Designing a nanobody against a Yersinia 3'-5' exonuclease

Target, the Yersinia 3'-5' exonuclease: MNNLMIDIETLSQQQNAAIATIAAAFFDPTSGEVGAKFYARLDWEEDIKKGGHFSPNTIKWWLRQSSEARAEIVTDNNEHTCVALTDFYDFIIKHKPENFPLYVWAKSPSFDLAIIREAFVRYSISTAVVWKYWDERDVRTVEAIGKMLGILPRAKAKPTHHAMNDVHDQILAVSSVITRINSEFNLPPFGYEEETK

Starting nanobody, numbered sequentially along its chain: QVQLVESGGGLVQAGGSLRLSCAASGFTYGISTMHWYRQAPGKEREWVAAIQLGSGRTHYADSVKGRFTISRDNAKNTVYLQMNSLKPEDTAVYYCNVREKDEDYETTFYWGQGTQVTVSS

Co-folded model of the target and the binder:
Amino acid sequence: MNNLMIDIETLSQQQNAAIATIAAAFFDPTSGEVGAKFYARLDWEEDIKKGGHFSPNTIKWWLRQSSEARAEIVTDNNEHTCVALTDFYDFIIKHKPENFPLYVWAKSPSFDLAIIREAFVRYSISTAVVWKYWDERDVRTVEAIGKMLGILPRAKAKPTHHAMNDVHDQILAVSSVITRINSEFNLPPFGYEEETK
Amino acid sequence: QVQLVESGGGLVQAGGSLRLSCAASGFTYGISTMHWYRQAPGKEREWVAAIQLGSGRTHYADSVKGRFTISRDNAKNTVYLQMNSLKPEDTAVYYCNVREKDEDYETTFYWGQGTQVTVSS
Repeated sequence: MNNLMIDIETLSQQQNAAIATIAAAFFDPTSGEVGAKFYARLDWEEDIKKGGHFSPNTIKWWLRQSSEARAEIVTDNNEHTCVALTDFYDFIIKHKPENFPLYVWAKSPSFDLAIIREAFVRYSISTAVVWKYWDERDVRTVEAIGKMLGILPRAKAKPTHHAMNDVHDQILAVSSVITRINSEFNLPPFGYEEETK
Repeated sequence: QVQLVESGGGLVQAGGSLRLSCAASGFTYGISTMHWYRQAPGKEREWVAAIQLGSGRTHYADSVKGRFTISRDNAKNTVYLQMNSLKPEDTAVYYCNVREKDEDYETTFYWGQGTQVTVSS
């Protein structure tokens, strides 16, 4: 599998935001099959001390969430950010394809992937070896096309802020759209198109 | 059951060295990371160092970088903290912390009883 879905929860909307959770899963966009998974709860208090940002607006937003959602980020059952980020880097290296590009998906890359990239810099972890910026993929763009074509419902699926549930929902949304488009146009499976175009 | 056996604490003069050890056993899913924490009187418990057992990566708090070294015995679930150039500020109870992830990514934290380190000026 050469597609990786990523979702994070944060204490800010800035690019240097302190990260509360990281969820990721490898997947096949042409079937929706899920491969290797990663989940970590991060010690965002320690991350703030290292230069991670938190904002009052984001804190107020979390206070309005369900007790289940808040429990995932307010817990002693967490990991130090340096450990979690290096575990995540090692997870990607272990499972990424050797001879194919790695495509990295988020809702949106300009939020989730940018914040992860800034965190890797803050902790002296290189992202240049892992994926290229042009291999980033946007779930929101695929969802918008899927809604326009009537493949996806316009109503919101479910209001959750457990990052692993969001990863699964995003995989389902993307794979539903790609599978339907491939069927309508008799296209090869997604993930080969970058090499044949 | 999970067991943590700590040793190596004691009294040492400033500039001296101590080596702490933590042996861990009884895990169902295996250990992913081993940590050292410390707590000085009247202060909150603080993280000191970690080692990721799969990769061998090590991490240190800024206050101990260059003076402390975390390592492991590859044949055992045993982790060491070599403490060099000790300062009176390093005086604390040192705790081993071990983390076990289950198949649902839930992490259970296990704590040792603590070992006292006292650094005299």

All structures here were modeled, and every statement about binding is a prediction drawn from those models rather than a measurement.

Step 1 introduced E106Y+T107N+F109D into the binder's CDR3 and was predicted to strengthen binding. Tyr106 rested against the target's Arg41, where glutamate had formed a salt bridge. Asn107 retained a backbone hydrogen bond to the target's Asn77, while Asp109 gave up phenylalanine's packing against Asn77 and Asn78. The binder's Tyr105 gained a backbone hydrogen bond to Arg41. No edit could be credited individually, and all three were carried forward in the new incumbent, the best design so far.

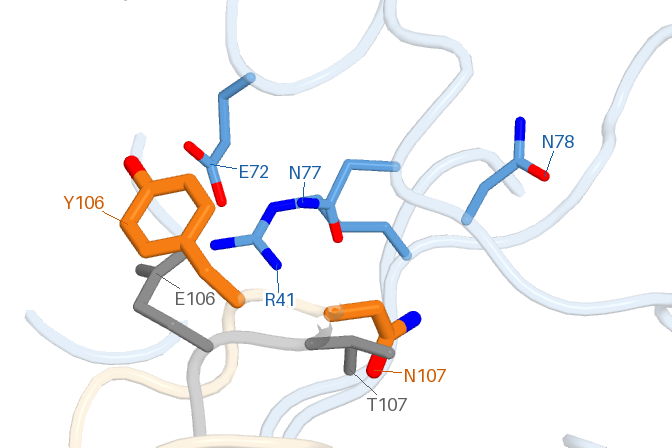
E106Y+T107N near the target's Arg41, Asn77 and Asn78, with old side chains gray, new ones orange and target residues blue. These views use one predicted model apiece and draw its polar contacts as dashes; the text counts only contacts that most of the models share.

In step 2, the predicted effect of D104E+Y105I on binding was a large reduction from the incumbent. The binder's Tyr105 had lain against the target's Tyr39 and bonded through its backbone to Arg41, whereas isoleucine only grazed Tyr39. Position 104 remained peripheral, and the binder's Lys101 lost a hydrogen bond to the Tyr39 backbone. The pair may have unseated CDR3 from this strand, and it was discarded.

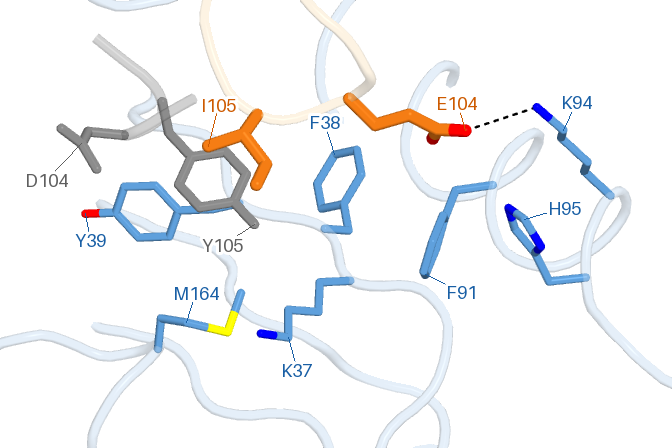
D104E+Y105I beside the target's Lys37, Phe38 and Tyr39.

Given Y105K alone in step 3, the variant was expected to fall far short of the incumbent. No reliable binding arrangement emerged to compare with tyrosine's contacts. Lysine would have brought a positive charge near the target's Lys37 and Arg41, so repulsion was a plausible cause. Tyr105 stayed.

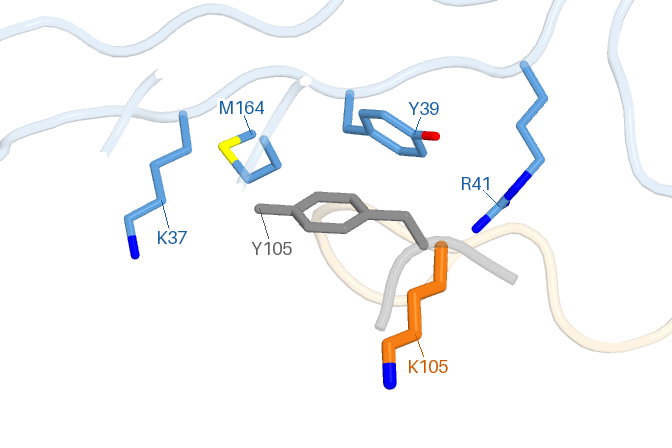
Y105K, laid onto the incumbent's pose, near the target's Lys37, Tyr39 and Arg41.

Carrying Y105G+Y106I+N107T in step 4, the binder formed a far weaker predicted interaction than the incumbent. Gly105 merely brushed the target's Tyr39, and neither Ile106 nor Thr107 held a stable contact. The packing and backbone bonds to the target's Arg41 and Asn77 thus disappeared together. This comparison could not apportion the blame, and the set was dropped.

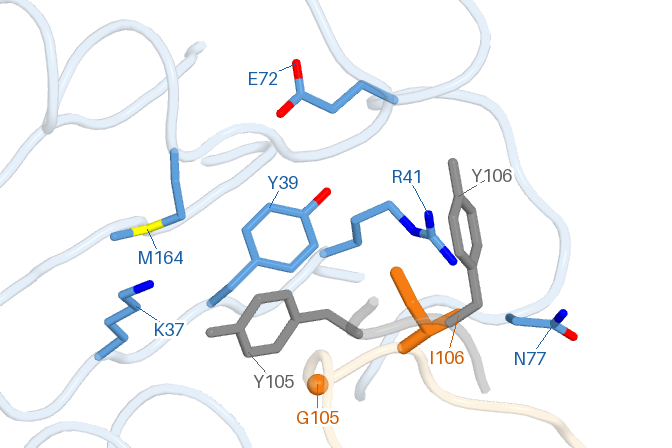
Y105G+Y106I near the target's Tyr39, Arg41 and Asn77.

The A50L+Y105W variant of step 5 was modeled as a much weaker binder than the incumbent. In CDR2, Leu50 pressed against the target's Val83 and Thr86, where alanine had only skimmed Val83. Trp105 settled on the target's Phe38 instead of Tyr39. The whole binder sat differently, suggesting that the original arrangement could not accommodate one or both larger side chains. Neither was kept.

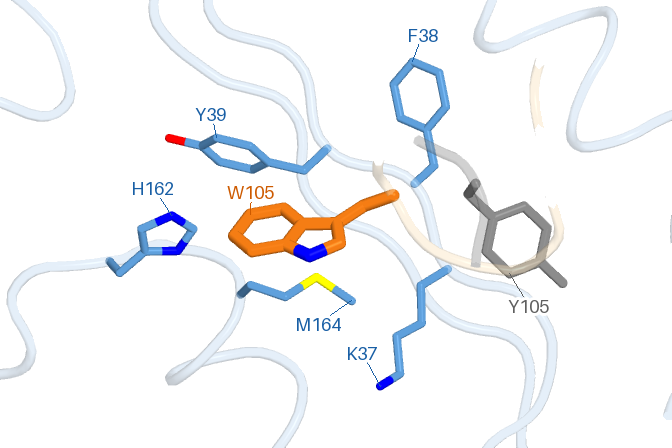
Y105W near the target's Phe38 and Tyr39, with the old binder laid onto the new pose.

Step 6 made Y105G+Y106I, which was predicted to strengthen binding and became the incumbent. The contacts did not explain the gain: both new residues touched the target's Arg41 and Asn77 only lightly, and both tyrosines' packing was gone. Glycine may have let the loop relax. The comparison with step 4 was more informative, since the variants differed only by N107T. In this version of the loop, asparagine at 107 was strongly favored over threonine.

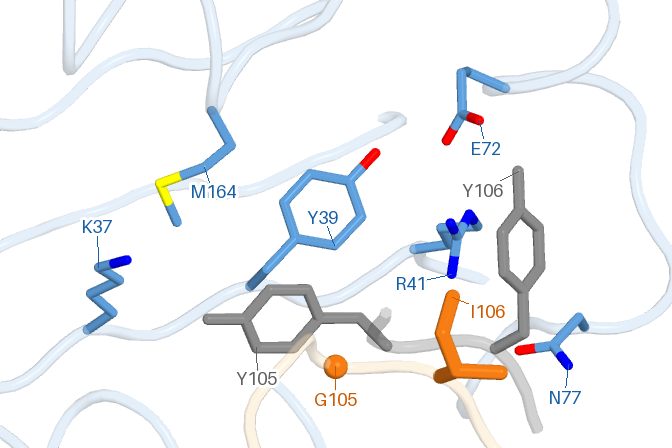
Y105G+Y106I beside the target's Tyr39, Arg41 and Asn77.

In step 7, the computed effect of S32T in CDR1 was a steep drop in binding. Neither serine nor threonine made a lasting contact with the target, so the interface offered no explanation. The branched side chain might have disturbed the binder's own loops. Ser32 was retained.

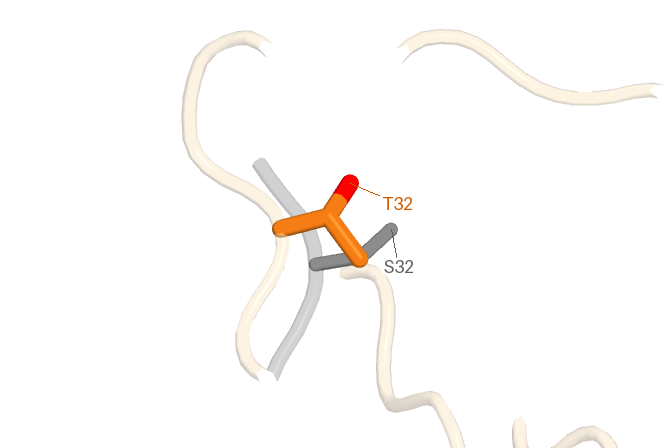
S32T, with no target residue close enough to be drawn.

Given T33I+R57Y+D104L in step 8, the variant was expected to bind far less well than the incumbent. Ile33 in CDR1 gained packing against the target's Val83, and Leu104 stayed marginal. Tyr57 in CDR2 lay against the target's Thr86 and Tyr89 but forfeited arginine's salt bridge to Asp90. The binder's Arg99 also lost its bridge to the target's Glu79, although Lys101 picked one up. The new contacts apparently did not repay the disrupted charge pairs, and all three edits were rejected.

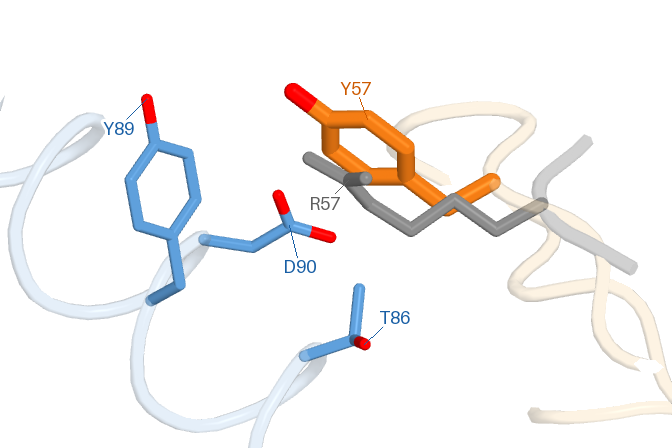
R57Y beside the target's Thr86, Tyr89 and Asp90.

Carrying R99K+K101A in CDR3, the binder of step 9 had a much weaker predicted interaction than the incumbent. Arg99 and Lys101 had formed salt bridges with the target's Glu79 and Asp87, respectively. Lys99 still leaned on Glu79 and bonded to the Asn78 backbone, but made no bridge, while Ala101 lost contact. Losing two charge pairs on an acidic surface probably explained the result, though their shares were unknown. The pair was set aside.

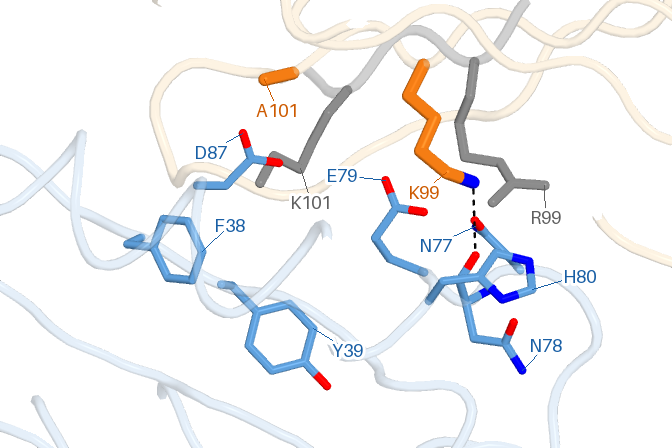
R99K+K101A near the target's Asn78, Glu79 and Asp87.

The Q52N variant of step 10 was a stronger predicted binder and replaced the incumbent. In CDR2, glutamine had packed against the target's Val83 and hydrogen bonded to Thr86 and Asp87. Asparagine kept only the Asp87 bond, while the binder's Lys101 regained its bond to the target's Tyr39 backbone. The shorter amide may have fitted against the helix with less strain.

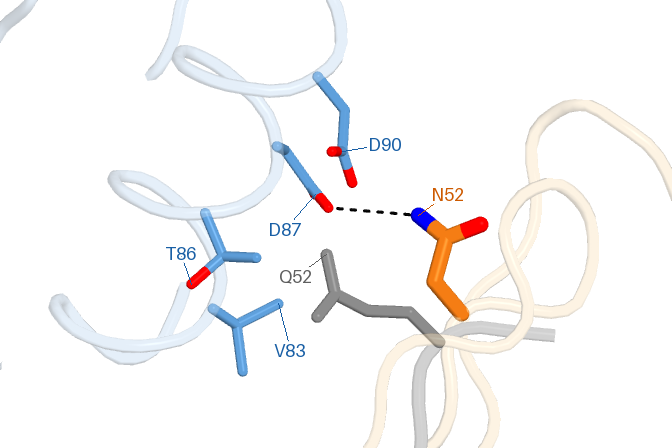
Q52N facing the target's Val83, Thr86, Asp87 and Asp90.

Step 11 placed K101T+D104E+N107D in CDR3 and was predicted to weaken binding sharply, with no dependable pose found. In the incumbent, Lys101 had bonded to the target's Tyr39 backbone, Asn107 had bonded to Asn77 and Asn78, and Asp104 had been peripheral. The edits altered both anchors and made the loop more negative near the target's Glu79, either of which could have hurt. None was adopted.

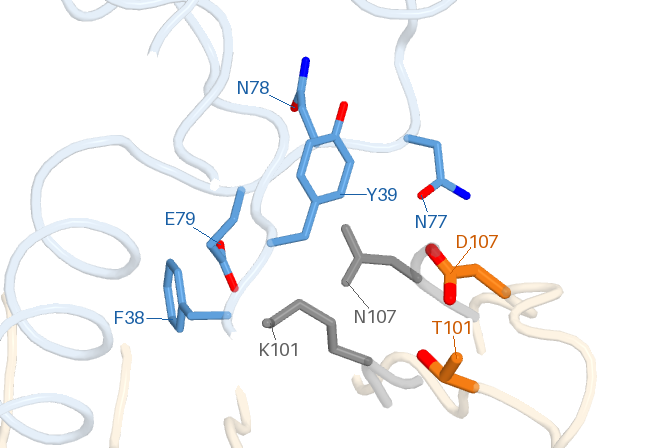
K101T+N107D, laid onto the incumbent's pose, near the target's Tyr39, Asn77, Asn78 and Glu79.

In step 12, the modeled effect of N52S on binding was a large reduction. Serine lost asparagine's hydrogen bond to the target's Asp87, and the binder's Arg57 lost its salt bridge to Asp90. New hydrogen bonds from the binder's Ser55 and His59 evidently did not compensate. Both amides tried at 52 had reached Asp87, so serine was probably too short. Asn52 remained.

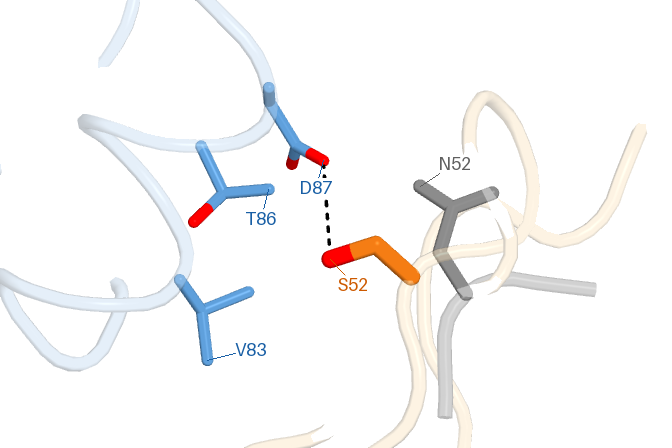
N52S facing the target's Val83, Thr86 and Asp87.

Given S55G in CDR2, the variant of step 13 was expected to fall short of the incumbent. Serine had lightly touched the target's Asp90, and glycine made no consistent contact. The binder's Lys65 also moved away from the target's Lys50, which should have helped, so the contacts explained little. Glycine may have loosened the loop, and Ser55 was kept.

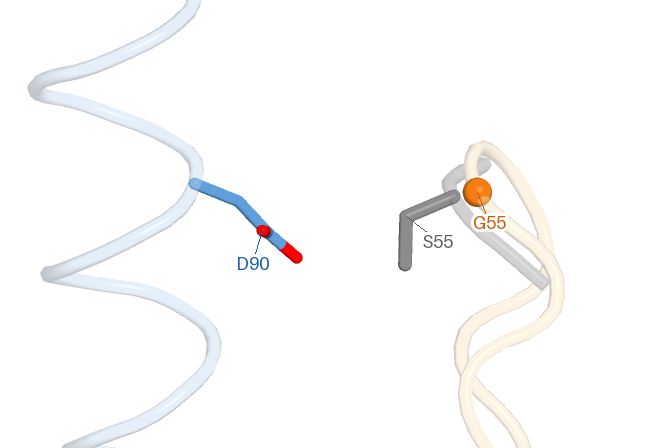
S55G near the target's Asp90.

Carrying H59L in step 14, the binder formed a far weaker predicted interaction than the incumbent and had no trustworthy pose. His59 in CDR2 had nestled against the target's Cys82, Val83 and Thr86, and in some models had hydrogen bonded to Thr86. Its flat, polar ring presumably suited this helix better than a branched hydrocarbon. The edit was rejected.

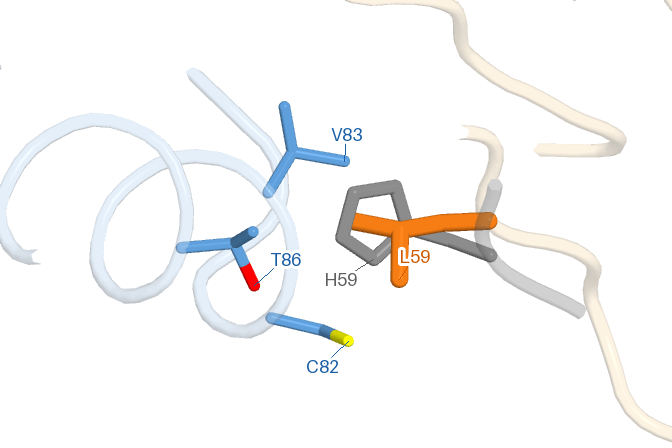
H59L against the target's Cys82, Val83 and Thr86.

The R57S+N107T variant of step 15 was a much weaker predicted binder, again without a convincing pose, and was discarded. Arg57 had packed against the target's Thr86 and paired with Asp90, which a short, neutral serine was unlikely to reproduce. Asn107 had bonded to the target's Asn77 and Asn78. Because N107T had already been costly in step 4, the loss could not be assigned to R57S.

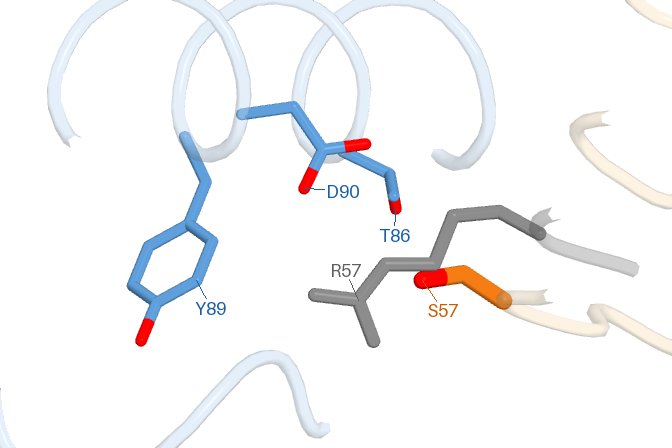
R57S near the target's Thr86, Tyr89 and Asp90.

The best design overall came from step 10 and differed from the start by Q52N+Y105G+E106I+T107N+F109D. It was predicted to bind far better than the starting nanobody, with a confidently modeled interface.

Final sequence: QVQLVESGGGLVQAGGSLRLSCAASGFTYGISTMHWYRQAPGKEREWVAAINLGSGRTHYADSVKGRFTISRDNAKNTVYLQMNSLKPEDTAVYYCNVREKDEDGINTDYWGQGTQVTVSS

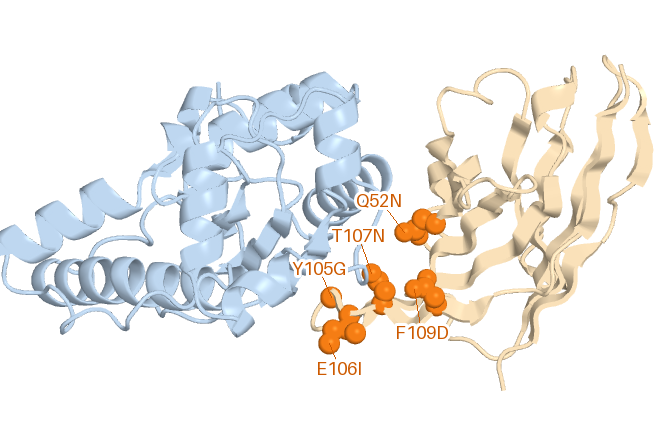
The final complex, with the target pale blue, the binder pale orange and side chains that differ from the start as orange spheres.

Along the target's helix, the predictions favored an amide at binder position 52, preferably asparagine, to reach Asp87, and histidine at 59 against Cys82, Val83 and Thr86. The best design also paired Arg57 with the target's Asp90 and Arg99 with Glu79, though neither arginine was edited alone. His35, Tyr37 and Trp47 of the binder held the target's Glu79, His80 and Cys82, and Asp62 paired with Lys50; these positions went untested.

In CDR3, the predictions favored Asn107 beside the target's Asn77 and Asn78, and Gly105 together with Ile106, with the glycine backbone bonding to Arg41 and Lys101 bonding to the Tyr39 backbone. They disfavored lysine at 105, threonine at 107 in the glycine-bearing loop, serine at 52, leucine at 59, and the subtle edits S32T and S55G. Variants that removed the binder's positive charges facing the acidic patch, or added bulk at 50 and 105 together, also fared poorly.